Interface mutations in a minibinder against EthR

The binder covers a mostly helical surface of the HTH-type transcriptional regulator EthR from Actinomycetes. This surface runs from a proline-containing loop, across a helix face where small residues lie beside basic ones, to a nonpolar patch edged by glutamates. The structures and effects reported here come from a structural model, so they are plausible predictions that have not been checked by experiment.

Target sequence: MHGQHVSEHAPDQQAVPALRRRGDKHRQAILQAVRELLQERPFAELSVSTISNRAGVARSGFYFYFDSKYAVLAQILAEAAEELEELTHYFAPRQPGESPQQFAKRMVGSAAVVYAHNDPVMMACNAARHTDIEIREILERQFDVVLREIVGVVEAEMRAGTANPISDDLPTLIRTLAGTTALVLTGDPLLVGRDSDPDRRVRVLEQMWLTALWGGAPKA

Starting binder sequence: GFQEQLEAFQAQAKELRAKHKALINTKDREAKKALKKEMLEFKADIWAVKQDVVNAPPTPENQRIVSEMVDTATDIQFLEGEVFLSLNFQ

Modelled complex:
Amino acid sequence: MHGQHVSEHAPDQQAVPALRRRGDKHRQAILQAVRELLQERPFAELSVSTISNRAGVARSGFYFYFDSKYAVLAQILAEAAEELEELTHYFAPRQPGESPQQFAKRMVGSAAVVYAHNDPVMMACNAARHTDIEIREILERQFDVVLREIVGVVEAEMRAGTANPISDDLPTLIRTLAGTTALVLTGDPLLVGRDSDPDRRVRVLEQMWLTALWGGAPKA
Amino acid sequence: GFQEQLEAFQAQAKELRAKHKALINTKDREAKKALKKEMLEFKADIWAVKQDVVNAPPTPENQRIVSEMVDTATDIQFLEGEVFLSLNFQ
């Protein structure tokens, strides 16, 4: 009953937010299409045409937002980047009451969660790091954050006399350990060979971490 | 005492592992969100009690209890990480 009609003499700027919202819907539809398609088939089998059809956009509409299917995948990974940084707490300093053996288990087990799980989107991202620079840089940034944390932990334990690394070059040692761990867990053929037993690989990696960080000669 | 609390945590961890097994390969996002929340609450609870044991006299029994609490927390952390990745990449 209180409705009133007001004549508009000049257009307002309401169209700008609506155009941005419409563009956001199309971009999100493309992102969602890739998420859905990866539950159905490998990333290598996806084409821009298949993605566009699933998203309900024209092929030209896809290219308005993304240069390639890899750009879509990179955006999915980038939108989760802050949550991926939360995974760094899995590599936190050794806790009170946590033994070196338990620390090694936590390091390798946490890497296994990140690198060896069966999530199709993460599998596509891990494989794509060899093809797409943006995906590789996002993954490498997270890796470098974790490495820095581990180096700091070991340095503090060396000053306290509780760790005995096999090398004084901690950054290189830890990068070598972590890099080997990542390659084994992501299935690098040279490192995995014909062995299909992931539990054996995890156990060997745990022993490598334990020995490398606590197996050196004690300092006088 | 601390032993009874450890056994309660171990029983709760067994339940969380069963829920994880039942849910991880499903598309039930709401159940997965609820499970992740339950696992985070579990981690907070067991770490708090573990710290109480660390601050108690360091008897062999208390050292064993700490070690088992650490193992239990670490195992649930792995499962929580799997749920997290499932929610963010499915």

The 90-residue binder lays its third helix along this surface, while its second helix meets the loop at target Gln95 and Pro96. Each step mutates the parent sequence, meaning the best binder design so far, and is compared with it.

Step 1 changes valine 66 to lysine, at a third-helix position that rests against target Gly97. Predicted binding goes down, and the mutation is dropped. The lysine still reaches Gly97, but farther along the helix the binder loses a backbone hydrogen bond to target Tyr90 and a contact with target Val121, which may reflect a small shift in how the helix sits.

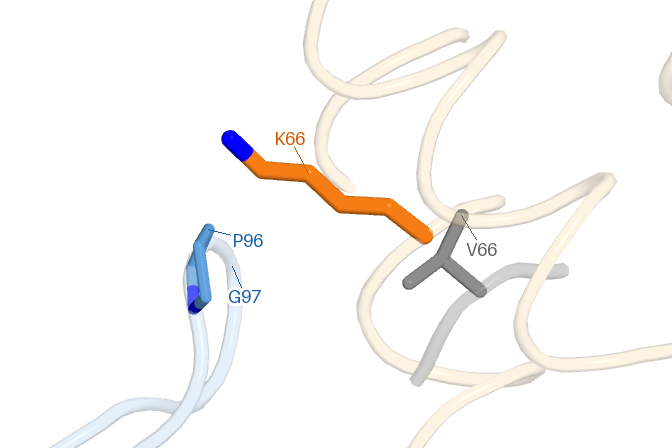
Valine 66 to lysine beside target Pro96 and Gly97, with the old side chain in gray, the new one in orange and target residues in blue. Throughout, dashed lines are the polar contacts of just the one model drawn; the text goes by what most predictions agree on, which may be fewer bonds.

Step 2 changes aspartate 71 to serine and glutamate 82 to tryptophan, both in the third helix. The aspartate hydrogen-bonds to target Gln102, and the glutamate lies against target Val113. The variant's affinity is estimated to be far lower than that of the parent sequence. The model cannot place it reliably on EthR. A shorter polar group at 71 or a bulky ring at 82 could be responsible, and neither is kept.

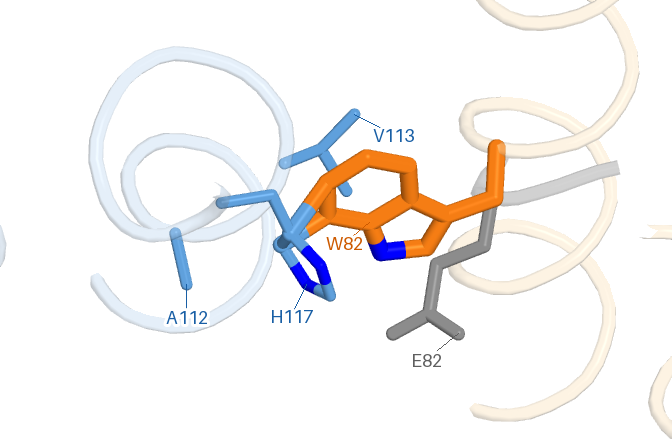
Glutamate 82 to tryptophan, with target Ala112, Val113 and His117.

Step 3 changes phenylalanine 78 to tryptophan. From the third helix, the phenyl ring covers target Gly109 and Ser110 and touches Lys105, Arg106 and Val113 around them. Of the two sequences, the better predicted binder is the parent, by a wide margin. No dependable bound arrangement emerges. Glycine leaves a hollow in a helix surface, and this one may fit a phenyl ring but not the larger indole.

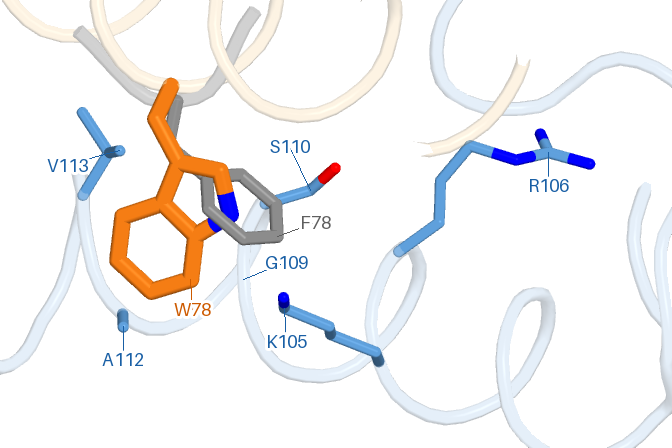
Phenylalanine 78 to tryptophan, with target Lys105, Arg106, Gly109, Ser110 and Val113.

Step 4 combines valine 70 to serine with phenylalanine 78 to glutamine. The valine, also in the third helix, sits against target Glu98 and Gln102, and the phenylalanine over target Gly109. Computed binding falls sharply, so the parent sequence stays. The variant's position on the target is uncertain. Both mutations put polar groups where nonpolar side chains made contact, which probably makes burial costlier, though their shares cannot be separated.

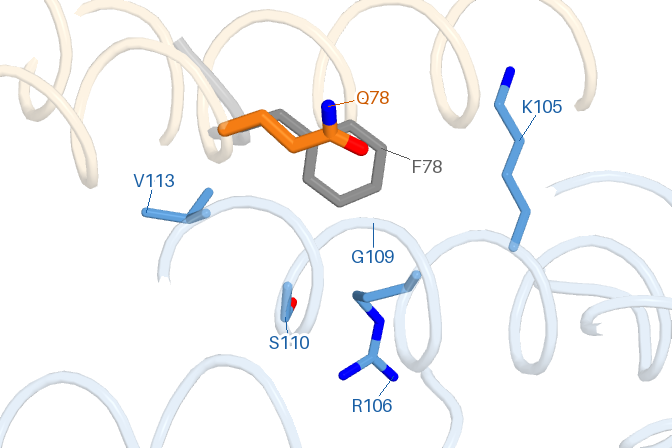
Phenylalanine 78 to glutamine, with target Arg106, Gly109, Ser110 and Val113.

Step 5 changes phenylalanine 78 to valine, replacing the ring that spans target Lys105 to Val113. Affinity is estimated to be far below that of the parent sequence, and the phenylalanine is retained. The valine reaches only target Val113. Nonpolar character alone appears insufficient here, since the side chain probably also has to fill the space over target Gly109.

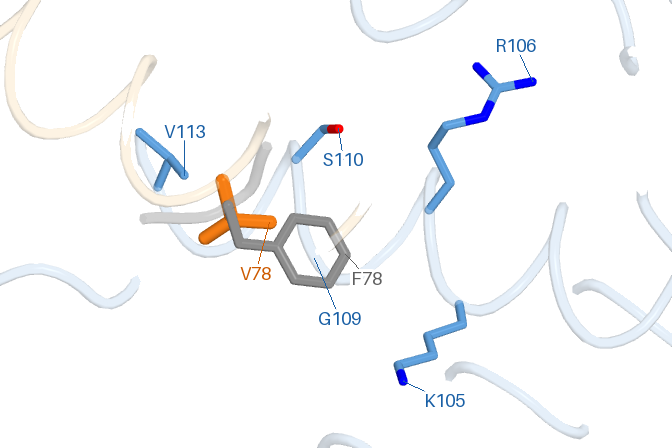
Phenylalanine 78 to valine, with target Lys105, Arg106, Gly109, Ser110 and Val113.

Step 6 changes glutamine 77 to arginine, at a third-helix position that leans on target Tyr90. Between parent and variant, the parent is expected to bind much better. The arginine keeps that contact and adds hydrogen bonds with target His89 and Tyr90, but it brings its positive charge close to target Arg106. Repulsion likely outweighs the added bonds.

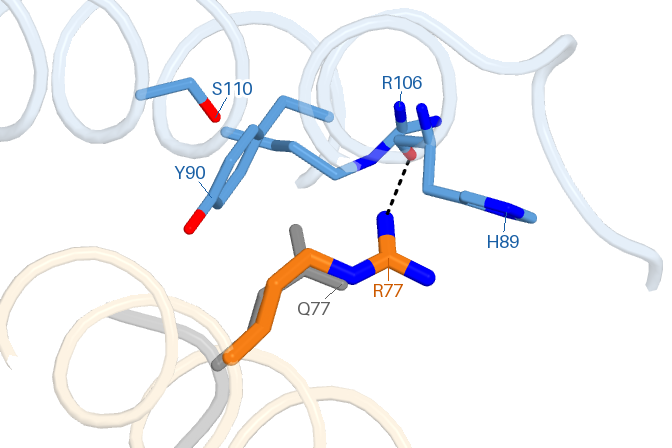
Glutamine 77 to arginine, with target His89, Tyr90, Arg106 and Ser110.

Step 7 changes valine 70 to glutamate, where the valine touches target Glu98 and Gln102. Modelled binding drops steeply, and the mutation is set aside. There is no trustworthy complex to inspect, but a carboxylate here would plausibly be partly buried and repelled by target Glu98.

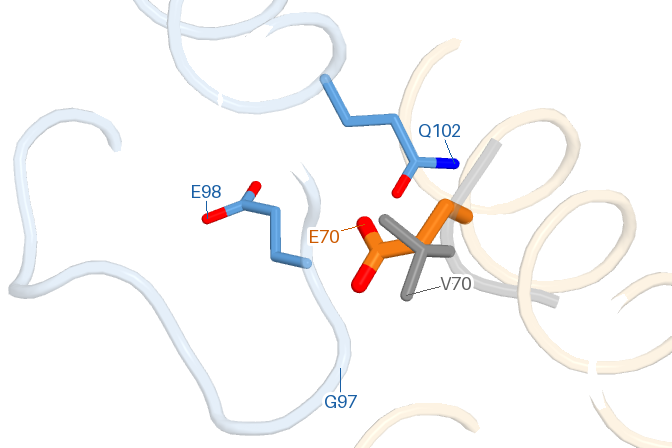
Valine 70 to glutamate, with target Gly97, Glu98 and Gln102.

Step 8 pairs valine 70 to leucine with phenylalanine 78 to tryptophan, enlarging the side chains that meet target Glu98 and Gly109, respectively. Estimated affinity is much lower than that of the parent sequence, which is retained. The model again finds no clear placement. The tryptophan alone is similarly costly in step 3, so this result says little about the leucine.

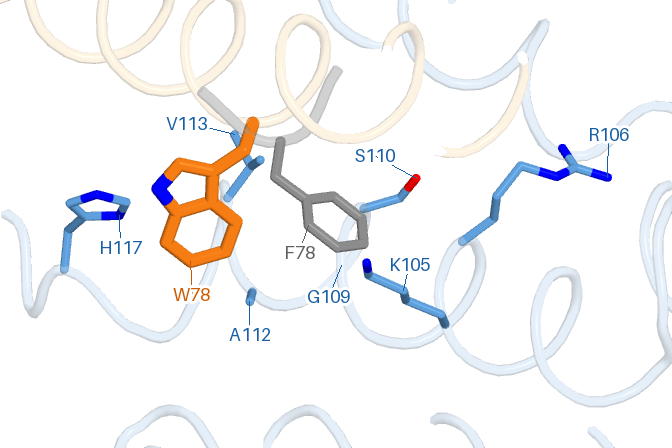
Phenylalanine 78 to tryptophan, with target Arg106, Gly109, Ala112, Val113 and His117.

Step 9 changes glutamine 90 to tyrosine at the binder's C-terminus, which only grazes target Arg35, Gln39 and Asp119. Neither sequence is clearly the better predicted binder, so the parent stays. The new ring lies against target Arg35, but a contact made from a probably mobile chain end may be worth little.

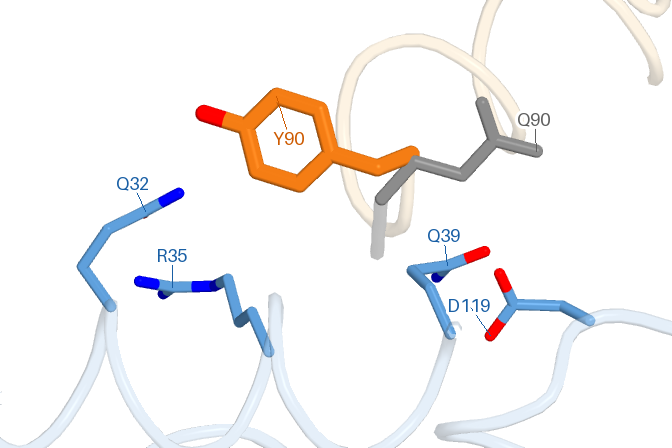
Glutamine 90 to tyrosine, with target Gln32, Arg35, Gln39 and Asp119.

Step 10 changes lysine 27 to arginine and glutamine 51 to threonine. The lysine lies in a loop with no lasting target contact, and the glutamine, in the second helix, brushes target Pro96. Predicted binding goes up, and the variant becomes the parent sequence. Neither new residue consistently touches EthR, so the contacts do not explain the gain or show which mutation provides it.

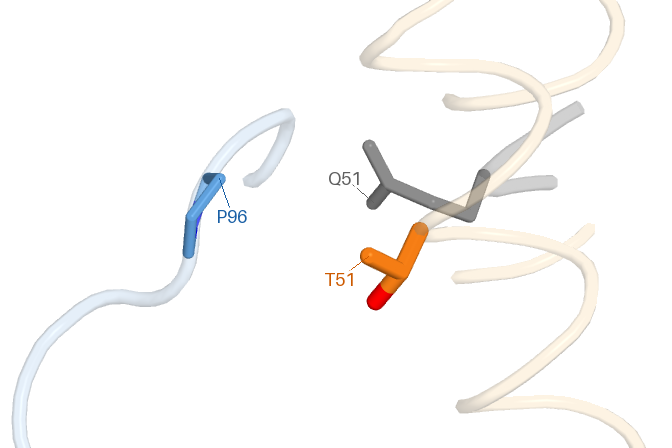
Glutamine 51 to threonine, with target Pro96.

Step 11 changes leucine 85 to glycine and asparagine 88 to tyrosine, near the end of the third helix. The leucine contacts target Val113, while the asparagine touches target Ala80 and hydrogen-bonds to target Glu83 and, through its backbone, Arg35. The variant's affinity is estimated to be far lower than the parent's, and it is dropped. The tyrosine preserves the asparagine's contacts, and others appear elsewhere, including a salt bridge from binder Lys36 to target Glu86. The glycine gives up Val113 and may loosen the helix, making it the likelier cause, although it is not tested alone.

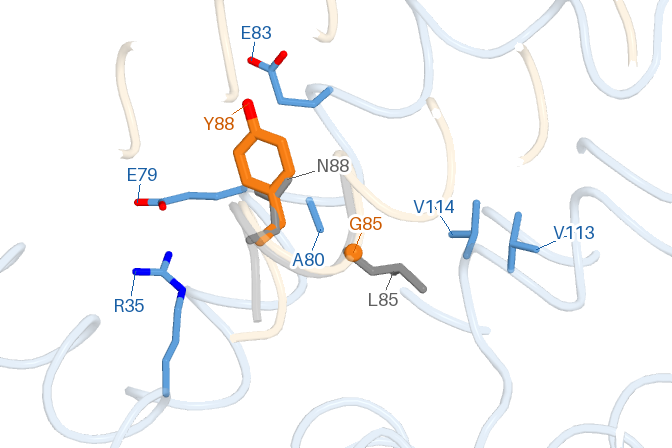
Asparagine 88 to tyrosine and leucine 85 to glycine, with target Arg35, Ala80, Glu83 and Val113.

Step 12 changes asparagine 88 to tryptophan and phenylalanine 89 to tryptophan. The asparagine meets target Arg35, Ala80 and Glu83, and the phenylalanine nestles among target Ile76, Ala80, Asp119, Val121 and Met122. Of parent and variant, neither is expected to bind better, and the parent is kept. Binder Trp88 holds Ala80 and Glu83 but loses Arg35, Trp89 retains only Asp119 and Val121, and the salt bridge to target Glu86 appears again. Gains and losses may roughly cancel.

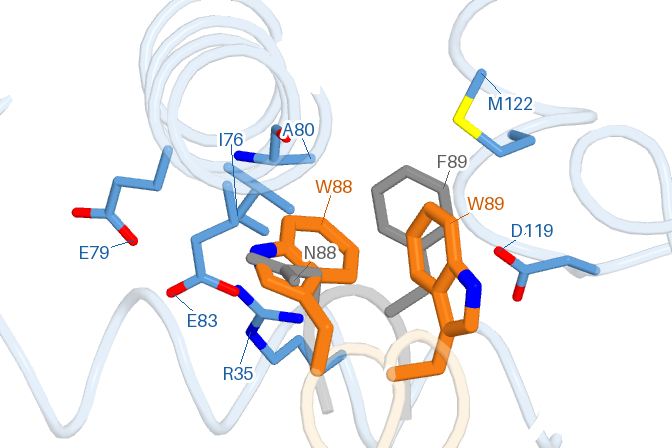
Phenylalanine 89 to tryptophan and asparagine 88 to tryptophan, with target Arg35, Ile76, Ala80, Glu83, Asp119 and Met122.

Step 13 changes valine 70 to methionine and phenylalanine 84 to valine. Binder Val70 adjoins target Glu98 and Gln102, while the ring, farther along the same helix, covers target Ala80, Glu83, Leu84 and Leu87. Computed binding goes down, and neither mutation is carried forward. The methionine trades target Gln102 for Gln95, and the new valine loses target Ala80 and Leu84. Either altered fit could explain the decline, which comes despite a new contact between binder Glu82 and target His117.

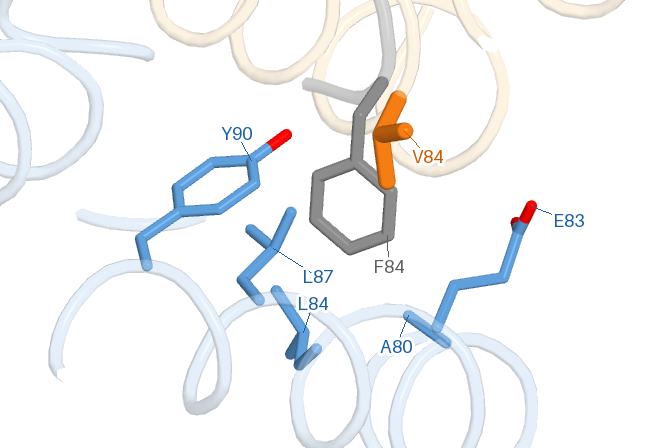
Phenylalanine 84 to valine, with target Ala80, Glu83, Leu84 and Leu87.

Step 14 changes lysine 50 to glutamine in the second helix, where the lysine hydrogen-bonds to the backbone of target Pro96. Affinity is estimated to be higher than that of the parent sequence, and the mutation is carried forward. The glutamine keeps this bond and adds another to target Gln95. Binder Trp47, Val70 and Thr74 also gain interactions with target Pro96, Gly97 and Gln95, respectively. An amide can both donate and accept hydrogen bonds, which probably helps the binder settle against this loop.

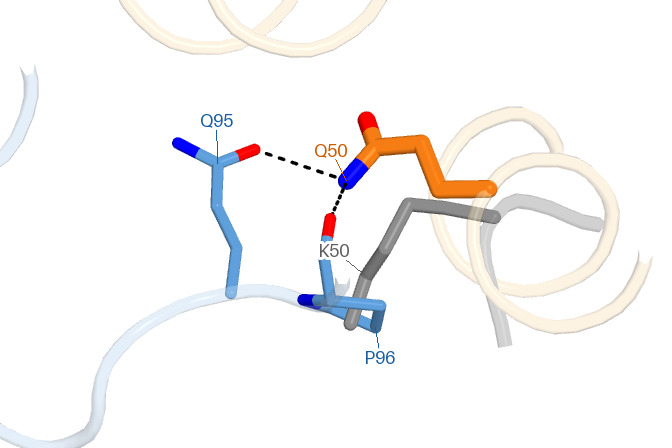
Lysine 50 to glutamine, with target Gln95 and Pro96.

Step 15 changes leucine 40 to aspartate and threonine 51 to glutamine, its starting residue. The old side chains, both in the second helix, lightly touch target His89 and Pro96, respectively. Neither sequence stands out as the better predicted binder, so the parent remains. The glutamine rests against Pro96, while the aspartate approaches the like charge of target Glu86, and binder Asp71 loses a salt bridge to target Lys105. These effects may offset one another, or each may be small.

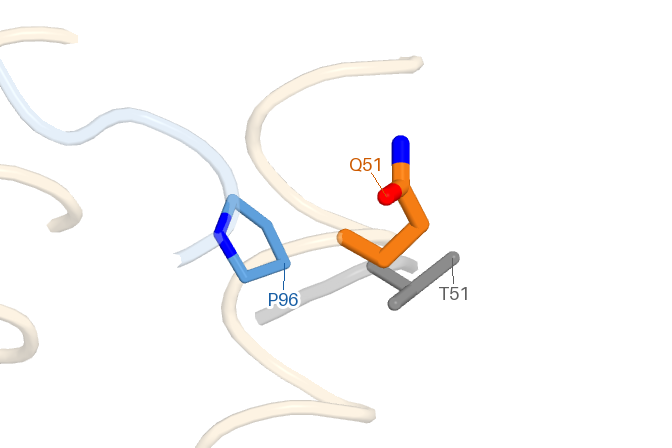
Threonine 51 to glutamine, with target Pro96.

Step 16 changes asparagine 88 to valine, replacing a residue that touches target Ala80 and hydrogen-bonds with target Arg35 and Glu83. Predicted binding goes up, and the variant becomes the parent sequence. The valine fits against target Ala80, Glu83 and Leu84, and binder Phe89 now reaches Leu84 too. The asparagine's hydrogen bonds disappear, as do others to target Gln32 and His89. Closer nonpolar packing seems to be worth more here than polar contacts that water can replace.

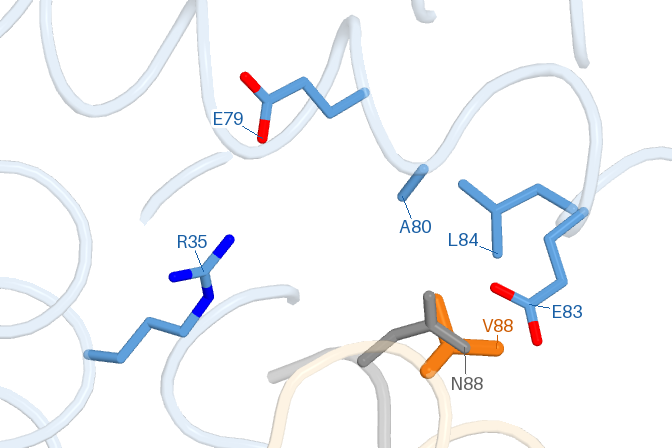
Asparagine 88 to valine, with target Arg35, Ala80, Glu83 and Leu84.

The best design overall is the step 16 variant, which is predicted to bind far better than the starting sequence. It carries lysine 27 to arginine, lysine 50 to glutamine, glutamine 51 to threonine and asparagine 88 to valine.

Final binder sequence: GFQEQLEAFQAQAKELRAKHKALINTRDREAKKALKKEMLEFKADIWAVQTDVVNAPPTPENQRIVSEMVDTATDIQFLEGEVFLSLVFQ

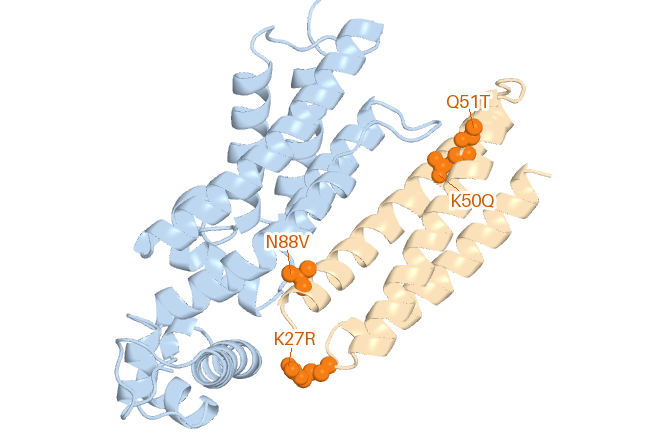
The whole final complex, with EthR in pale blue, the binder in pale orange and the side chains that differ from the start as orange spheres.

The predictions favor a binder whose third helix presents nonpolar side chains of closely matched size. The clearest case is phenylalanine at 78 over target Gly109 and Ser110, where both a larger and a smaller residue are very costly. Valine is favored at 66 and 70 by the target loop, and at 88 beside target Ala80 and Leu84. Binder Phe84, Leu85 and Phe89 complete the nonpolar face, although they are varied only in paired mutations, and tryptophans at 88 and 89 together are tolerated.

Among polar positions, the predictions favor glutamine at 50 for target Gln95 and Pro96, and an uncharged glutamine at 77 beside target Tyr90. In the final model, binder Asp71 and Asp75 pair with target Lys105, and binder Glu82 hydrogen-bonds to target His117. The predictions argue against lysine at 66, positive charge at 77 near target Arg106, negative charge at 70 near target Glu98, a change of size at 78 and, less certainly, glycine at 85.